# Nanobody design against a CENP-V/GFA domain-containing protein

The target, a CENP-V/GFA domain-containing protein from Hyphomicrobiales: MGELTGKCLCGGVRLRVKGAIIGANHCHCESCRRATSSPVTSFFTVASQDGFLEGEPLRFFASSPGVKRGFCSHCGAPLSYQSDQRPGETDFYVMLLEEPAAITMRQHDHWNERVGWLNVVDDLPKDEG

The starting nanobody: QVQLVETGGGLVQPGGSLRLSCTASGFDFELAYLNWVRQAPGKGLEWLSSIAGGRGYTTYADSVKGRFTISRDNAKNTLYLQMNSLQPDDTAVYFCARIVYSFEDGRIKYWGQGTQVTVSS

Structure prediction before any mutation:
Amino acid sequence: MGELTGKCLCGGVRLRVKGAIIGANHCHCESCRRATSSPVTSFFTVASQDGFLEGEPLRFFASSPGVKRGFCSHCGAPLSYQSDQRPGETDFYVMLLEEPAAITMRQHDHWNERVGWLNVVDDLPKDEG
Amino acid sequence: QVQLVETGGGLVQPGGSLRLSCTASGFDFELAYLNWVRQAPGKGLEWLSSIAGGRGYTTYADSVKGRFTISRDNAKNTLYLQMNSLQPDDTAVYFCARIVYSFEDGRIKYWGQGTQVTVSS
């Protein structure tokens, strides 16, 4: 319906998202854990045409073939993820949003890669990786 | 439908001052990351200053630091550049600009028509 907005930790990069939310998942994979220094991270997906970042500190890191990760060079906050395996789609981290509760999480991905001491209890589907 | 209109340019003597204005419409001005850039005759674009949205900070190129001040009036949707101690090397067309990264199209730059500043005896 309306536009979702968010920002990095320092406010130097702002996020604007419109259009439908295509996906929303908790990712347990090692790459996402290293990218955020967190045991799990939550992102949502939109068509790339519906995602926008604005601010001079925006930078991109090519973390592996076909993968591009956006981040803020001032505060280090991770912002976005794109993969050539999912053309036309862009992931953003839910916690960037001013109102993160606007996203309904749908599943856990790479469940087999989760850190054993983190006990997540919900009824969401758990996809093994 | 994004519009940016620069005004306030003109002829000024070395050492003089001008205040440029950029009136904006077609986007949420208060949250926008806004810039002043200039283009001297026969030269490429030179970034001068930026102001972040909200209560964000300002940044300046070394070439203008201490002489130029960027500011904004969110109630009037207007960006300003106060230029002091102008010298002949400041002669250029001055643009206000908004730069947005689209995950479909890449970097999108919105500019006005520019306003001419000429510093000459």
């Amino acid at each position: 319906m309306g536009e979702l907005t968010g920002k990095c930790l320092c406010g130097g990069v702002r996020l604007r998202v419109k259009g439908a939310i295509i996906g929303a998942n908790h990712c347990h994979c090692e790459s996402c854990r290293r990218a955020t220094s967190s045991p799990v991270t939550s992102f949502f997906t939109v068509a790339s045409q519906d995602g926008f970042l604005e601010g001079e500190p925006l930078r991109f890191f090519a973390s592996s073939p076909g993968v591009k990760r956006g981040f803020c060079s001032h505060c280090g906050a991770p912002l976005s993820y794109q993969s050539d395996q999912r053309p036309g789609e862009t992931d953003f981290y839910v916690m960037l949003l001013e109102e993160p509760a606007a996203i309904t999480m749908r599943q856990h991905d790479h469940w087999n890669e989760r850190v054993g001491w983190l006990n997540v209890v919900d009824d969401l589907p758990k996809d093994e990786g | 439908q994004v519009q940016l209109v620069e005004t306030g340019g003109g002829l000024v003597q070395p050492g003089g001052s001008l205040r440029l204005s950029c009136t904006a419409s077609g986007f949420d001005f208060e949250l926008a990351y806004l810039n002043w850039v200039r283009q001297a005759p026969g030269k490429g674009l030179e970034w001068l200053s930026s102001i972040a949205g909200g209560r964000g900070y300002t940044t300046y190129a070394d070439s203008v630091k201490g002489r130029f001040t960027i500011s904004r009036d969110n109630a009037k949707n207007t960006l300003y550049l106060q230029m002091n101690s102008l010298q002949p090397d400041d002669t250029a067309v001055y643009f206000c600009a908004r730069i947005v990264y689209s995950f479909e199209d890449g970097r999108i730059k919105y500019w006005g028509q520019g306003t001419q500043v000429t510093v000459s005896s």

The site centres on the target's G51 to E54 strand, with R14 and H74 nearby and a pocket lined by L53, F60, Q82, T90 and F92. The binder's CDR3 lies along the strand, forming backbone hydrogen bonds through Y101 and F103. Numbering is sequential along each chain, not by an antibody scheme.

All structures and binding changes are computed predictions, not laboratory measurements. Each trial modifies the template, meaning the best design so far.

Trial 1. The binder takes R to G at position 98 and S to I at position 102, both in CDR3. R98 forms a salt bridge with target E54, and S102 rests against target F52. Per the model, binding moves sharply downward from the template. No reliable pose emerges; losing the salt bridge may contribute, but neither substitution is isolated.

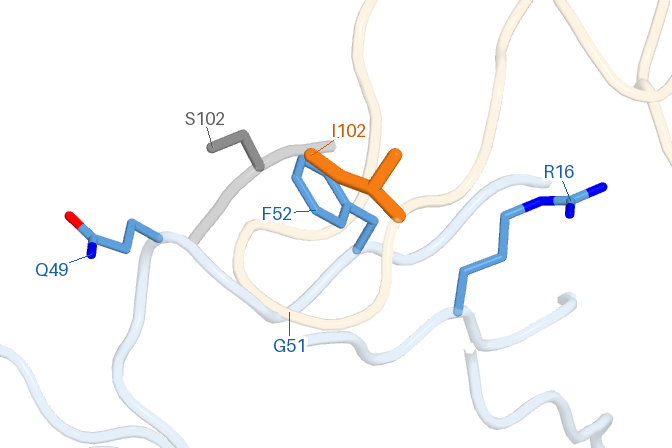
S to I at position 102, overlaid on the earlier pose near target Q49 and F52, with the old side chain gray, the new one orange and target residues blue. In every panel, a dashed line is a polar contact in that particular model; the description keeps to bonds found in a majority of the models.

Trial 2. CDR1 takes Y to V at position 33 and L to M at position 34. Y33 lies against target E54, G55 and E56, with a backbone hydrogen bond to E54; L34 has no steady contact. The pair is likely beneficial for predicted binding, and the variant becomes the template. V33 touches target R14 and E54, while M34 makes no lasting contact. Binder W47 gains target E56, binder Y57 gains target C10 and G11, and binder L31 loses R14. The smaller valine may let neighbouring residues settle closer, though M34 could also contribute.

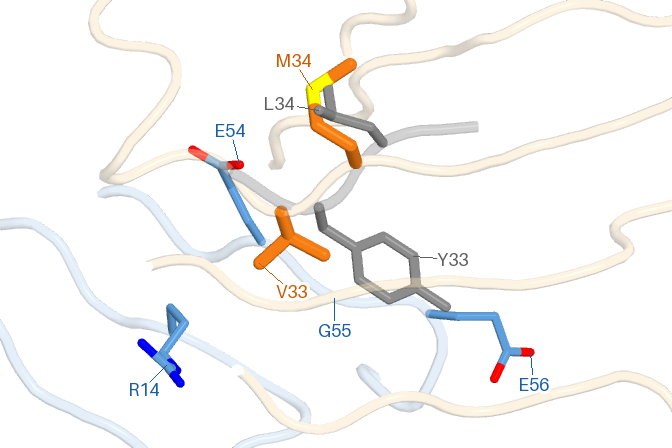
Y to V at position 33 and L to M at position 34, with target R14, E54, G55 and E56.

Trial 3. The substitutions are L to F at position 31, A to G at position 52 and F to L at position 103. L31 now lacks steady contact, A52 grazes target G11 and R14, and F103 fills the pocket. The combination greatly weakens the modelled interaction. The binder cannot be placed confidently, and with every CDR altered the cause is unclear.

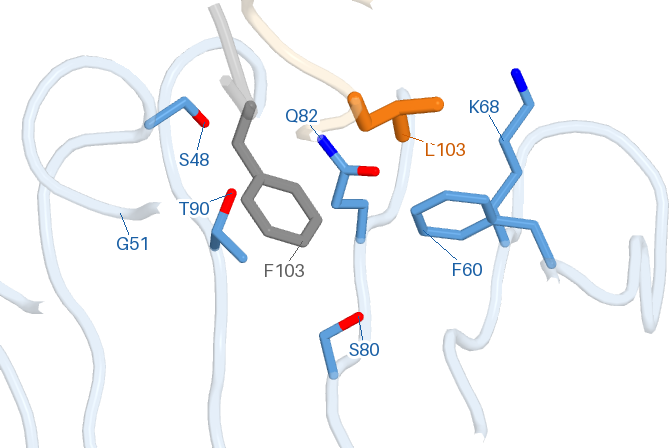
F to L at position 103, overlaid on the earlier pose near target F60, Q82 and T90.

Trial 4. CDR3 takes S to N at position 102 and F to L at position 103. S102 touches target F52, and F103 reaches target S80 within the pocket. The pair hurts predicted binding badly. N102 adds a hydrogen bond to the backbone of target Q49. L103 keeps most pocket contacts and adds a backbone hydrogen bond to target Q82, but loses S80, while binder Y57 loses target G12. These modest shifts do not explain so large a drop.

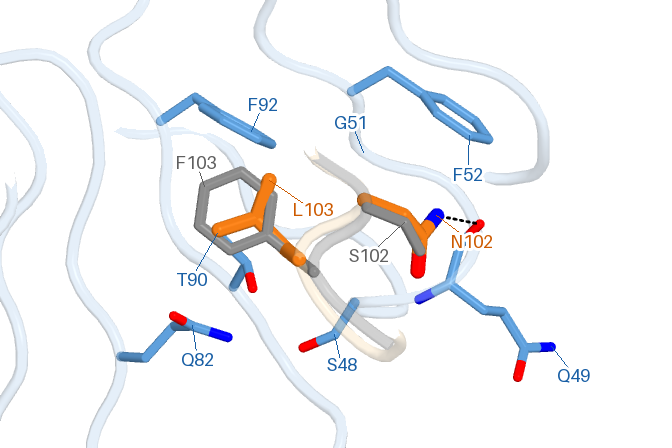
S to N at position 102 and F to L at position 103, with target Q49, F52 and Q82.

Trial 5. V to F at position 33 accompanies F to L at position 103. V33 sits against target R14 and E54, and F103 occupies the pocket. The variant shows much poorer predicted binding. Its placement is uncertain; restoring a ring at position 33 may undo the fit gained in trial 2.

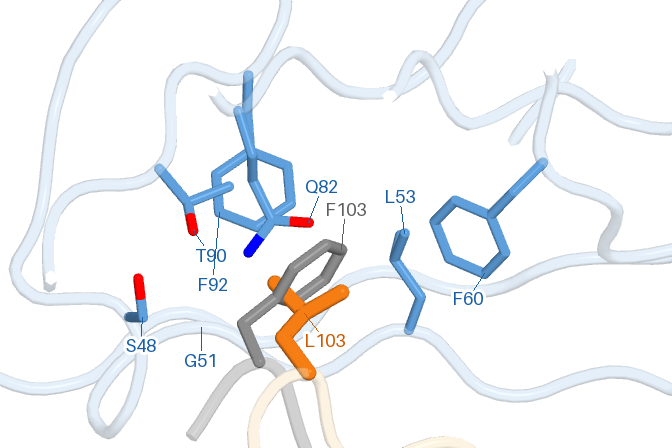
F to L at position 103, with target L53, F60 and F92.

Trial 6. The binder takes G to Y at position 56, F to M at position 103 and E to R at position 104. G56 has no stable contact, F103 sits in the pocket, and E104 touches target Q49. The binder's modelled hold is far weaker, with no dependable pose. A flexible pocket residue beside a reversed charge may unsettle CDR3.

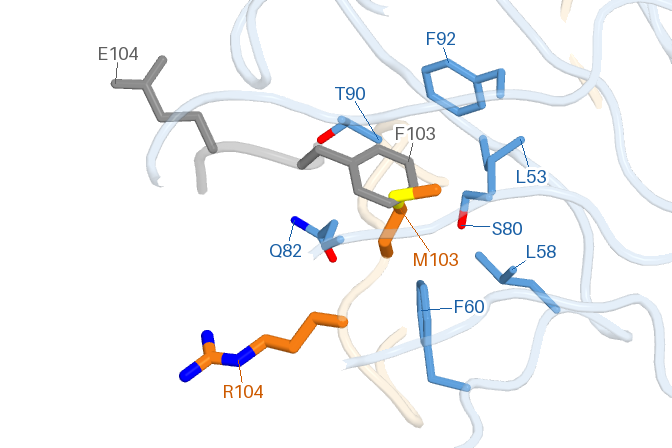
F to M at position 103 and E to R at position 104, overlaid on the earlier pose near target F60 and Q82.

Trial 7. The substitutions are A to W at position 52, Y to Q at position 57 and Y to D at position 101. A52 brushes target G11 and R14. Y57 covers target C10 to G12 and hydrogen-bonds to H74, while Y101 rests on target L58 and F60. Per the model, binding falls steeply. No clear pose results, plausibly because two aromatic contacts vanish and a charge faces hydrophobic residues.

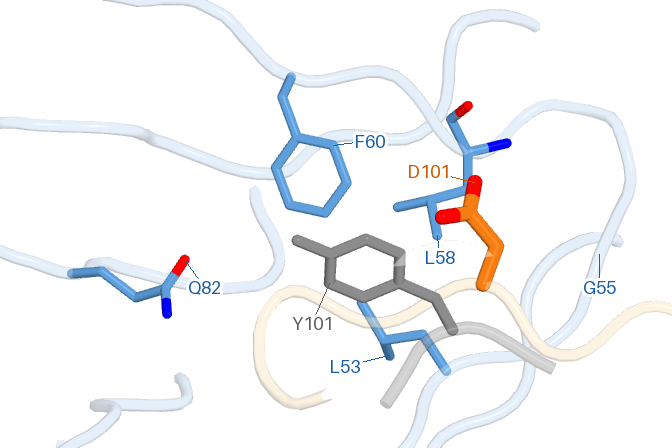
Y to D at position 101, overlaid on the earlier pose near target L53, L58 and F60.

Trial 8. G to Q at position 53 joins I to V at position 99 and S to R at position 102. G53 skims target R14, I99 lightly meets target L53 to G55, and S102 touches target F52. The set is predicted to be highly detrimental to binding. The pose is unresolved, though arginine may be too long to fit beside F52.

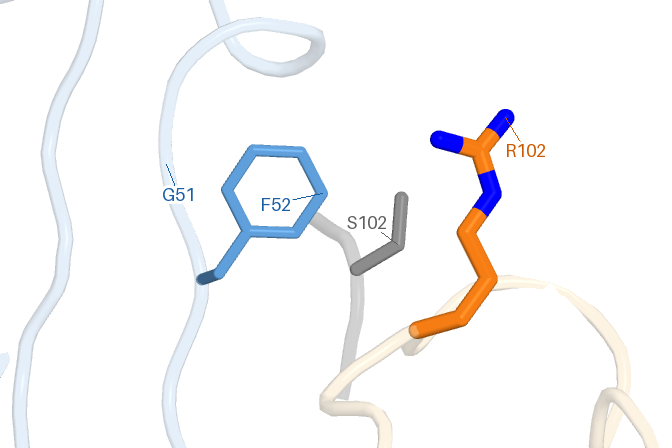
S to R at position 102, overlaid on the earlier pose near target G51 and F52.

Trial 9. The binder takes V to R at position 33 and F to L at position 103. V33 contacts target R14 and E54, and F103 fills the pocket. Together the substitutions greatly weaken the computed interaction. No trustworthy pose remains; repulsion between the new arginine and target R14 is one possible contributor.

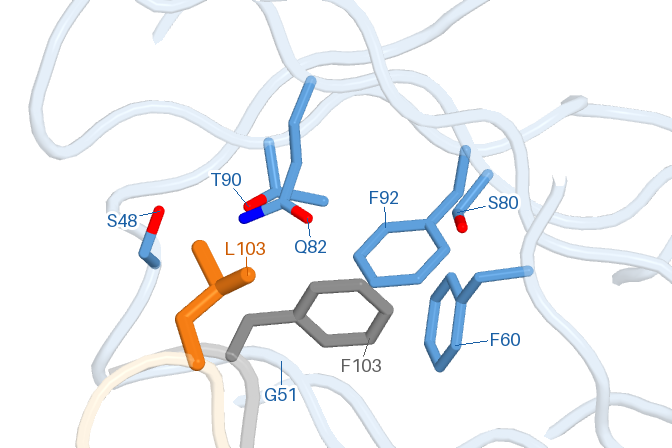
F to L at position 103, overlaid on the earlier pose near target F60, S80 and F92.

Trial 10. G to P at position 53 accompanies F to L at position 103. G53 just reaches target R14, and F103 lies in the pocket. The pair severely hurts expected binding. The complex is poorly defined, and proline may restrict a CDR2 backbone that relies on glycine's flexibility.

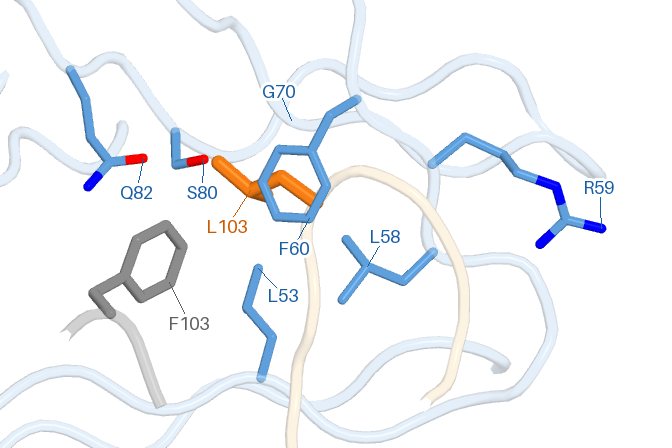
F to L at position 103, overlaid on the earlier pose near target L53, F60 and S80.

Trial 11. CDR3 takes F to Q at position 103 and E to N at position 104. The old residues contact the pocket and target Q49, respectively. The variant shows far poorer modelled binding. It has no reliable placement, perhaps because burying a polar amide among target L53, F60 and F92 is costly.

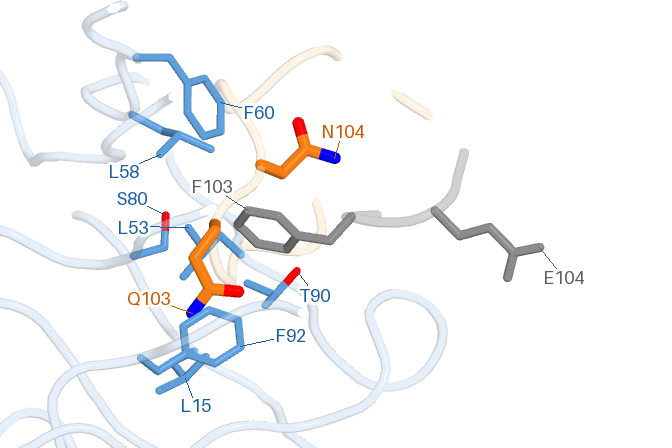
F to Q at position 103 and E to N at position 104, overlaid on the earlier pose near target L53, F60 and F92.

Trial 12. The substitutions are S to W at position 102 and E to S at position 104. S102 leans on target F52, and E104 on target Q49. The binder's predicted hold is much weaker. New contacts cannot be assigned, but tryptophan may crowd the strand that CDR3 pairs with.

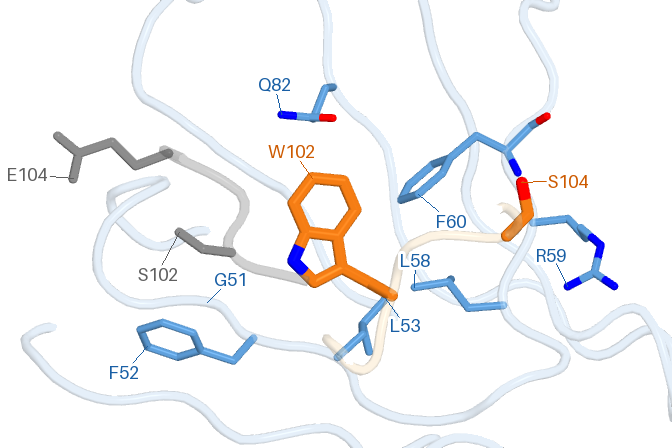
S to W at position 102 and E to S at position 104, overlaid on the earlier pose near target G51, F52 and L53.

Trial 13. V to F at position 33 joins G to P at position 53 and F to L at position 103. V33 meets target R14 and E54, G53 grazes R14, and F103 occupies the pocket. Per the model, binding moves far downward. The pose is again uncertain, and bulk or stiffness near R14 may contribute.

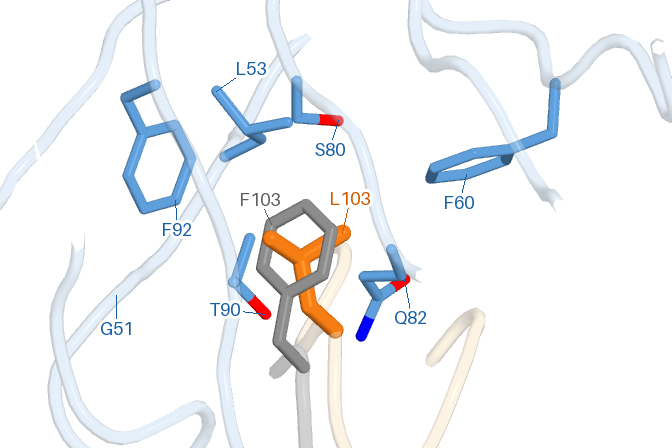
F to L at position 103, with target G51, F60 and T90.

Trial 14. The binder takes V to F at position 33, A to G at position 52 and F to L at position 103. V33 touches target R14 and E54, A52 brushes target G11 and R14, and F103 fills the pocket. The combination is likely very detrimental to computed binding. Without a settled pose, the contacts offer no explanation.

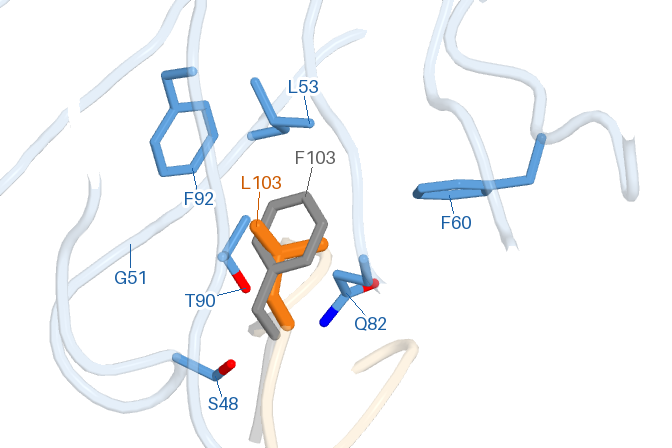
F to L at position 103, with target S48, L53 and F92.

Trial 15. G to D at position 54 joins S to N at position 102 and F to L at position 103. G54, in CDR2, has no steady contact; S102 touches target F52, and F103 sits in the pocket. The set greatly strengthens the predicted interaction, and the variant becomes the template. D54 forms a salt bridge with target R14. N102 hydrogen-bonds to the backbone of target Q49, L103 adds a backbone hydrogen bond to target Q82, and binder E104 pairs backbone to backbone with target S48. Only D54 separates this variant from trial 4, so it accounts for the reversal. Its salt bridge plausibly anchors CDR2 and helps the altered CDR3 settle.

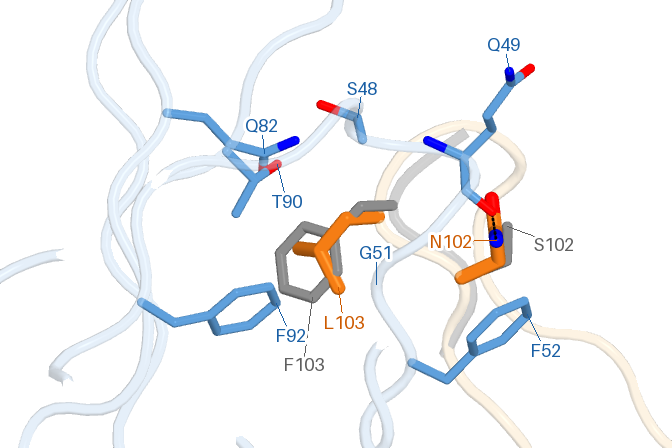
S to N at position 102 and F to L at position 103, with target S48, Q49, F52 and Q82.

The best design comes from trial 15 and is predicted to bind far better than the start. It carries V33, M34, D54, N102 and L103: QVQLVETGGGLVQPGGSLRLSCTASGFDFELAVMNWVRQAPGKGLEWLSSIAGDRGYTTYADSVKGRFTISRDNAKNTLYLQMNSLQPDDTAVYFCARIVYNLEDGRIKYWGQGTQVTVSS

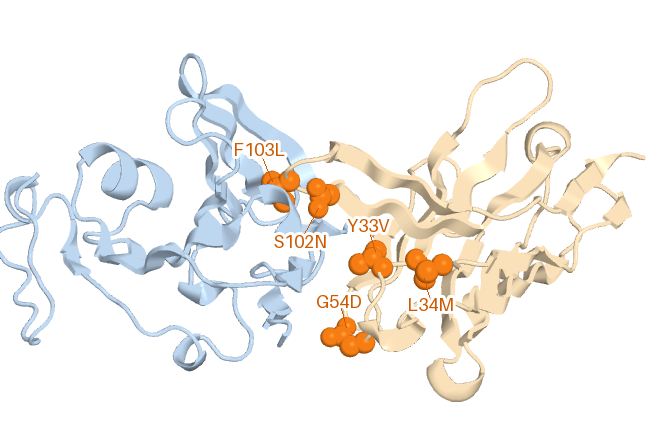
The final complex, with the target pale blue, the binder pale orange and side chains that differ from the start as orange spheres.

The predictions favor a CDR3 that pairs its backbone with target G51 and L53 and places a hydrophobic side chain at position 103 in the pocket. Phenylalanine fits there, while leucine succeeds only alongside D54 and N102 and is never shown to be better by itself. Small polar residues, serine or asparagine, suit binder position 102. The best design also keeps aromatic Y101 on target L58 and F60, aromatic Y57 by target H74, and basic R98 paired with target E54.

The clearest preference is for aspartate at binder position 54, facing target R14, although it is tested only with N102 and L103. Compact valine at binder position 33, introduced with M34, is also favored. The predictions disfavor variants with large residues at binder positions 33 or 102, proline at 53, glutamine at 103, or replacements for Y57, R98 or Y101. Each of these appears only among other substitutions, so the case for avoiding any one of them remains an inference.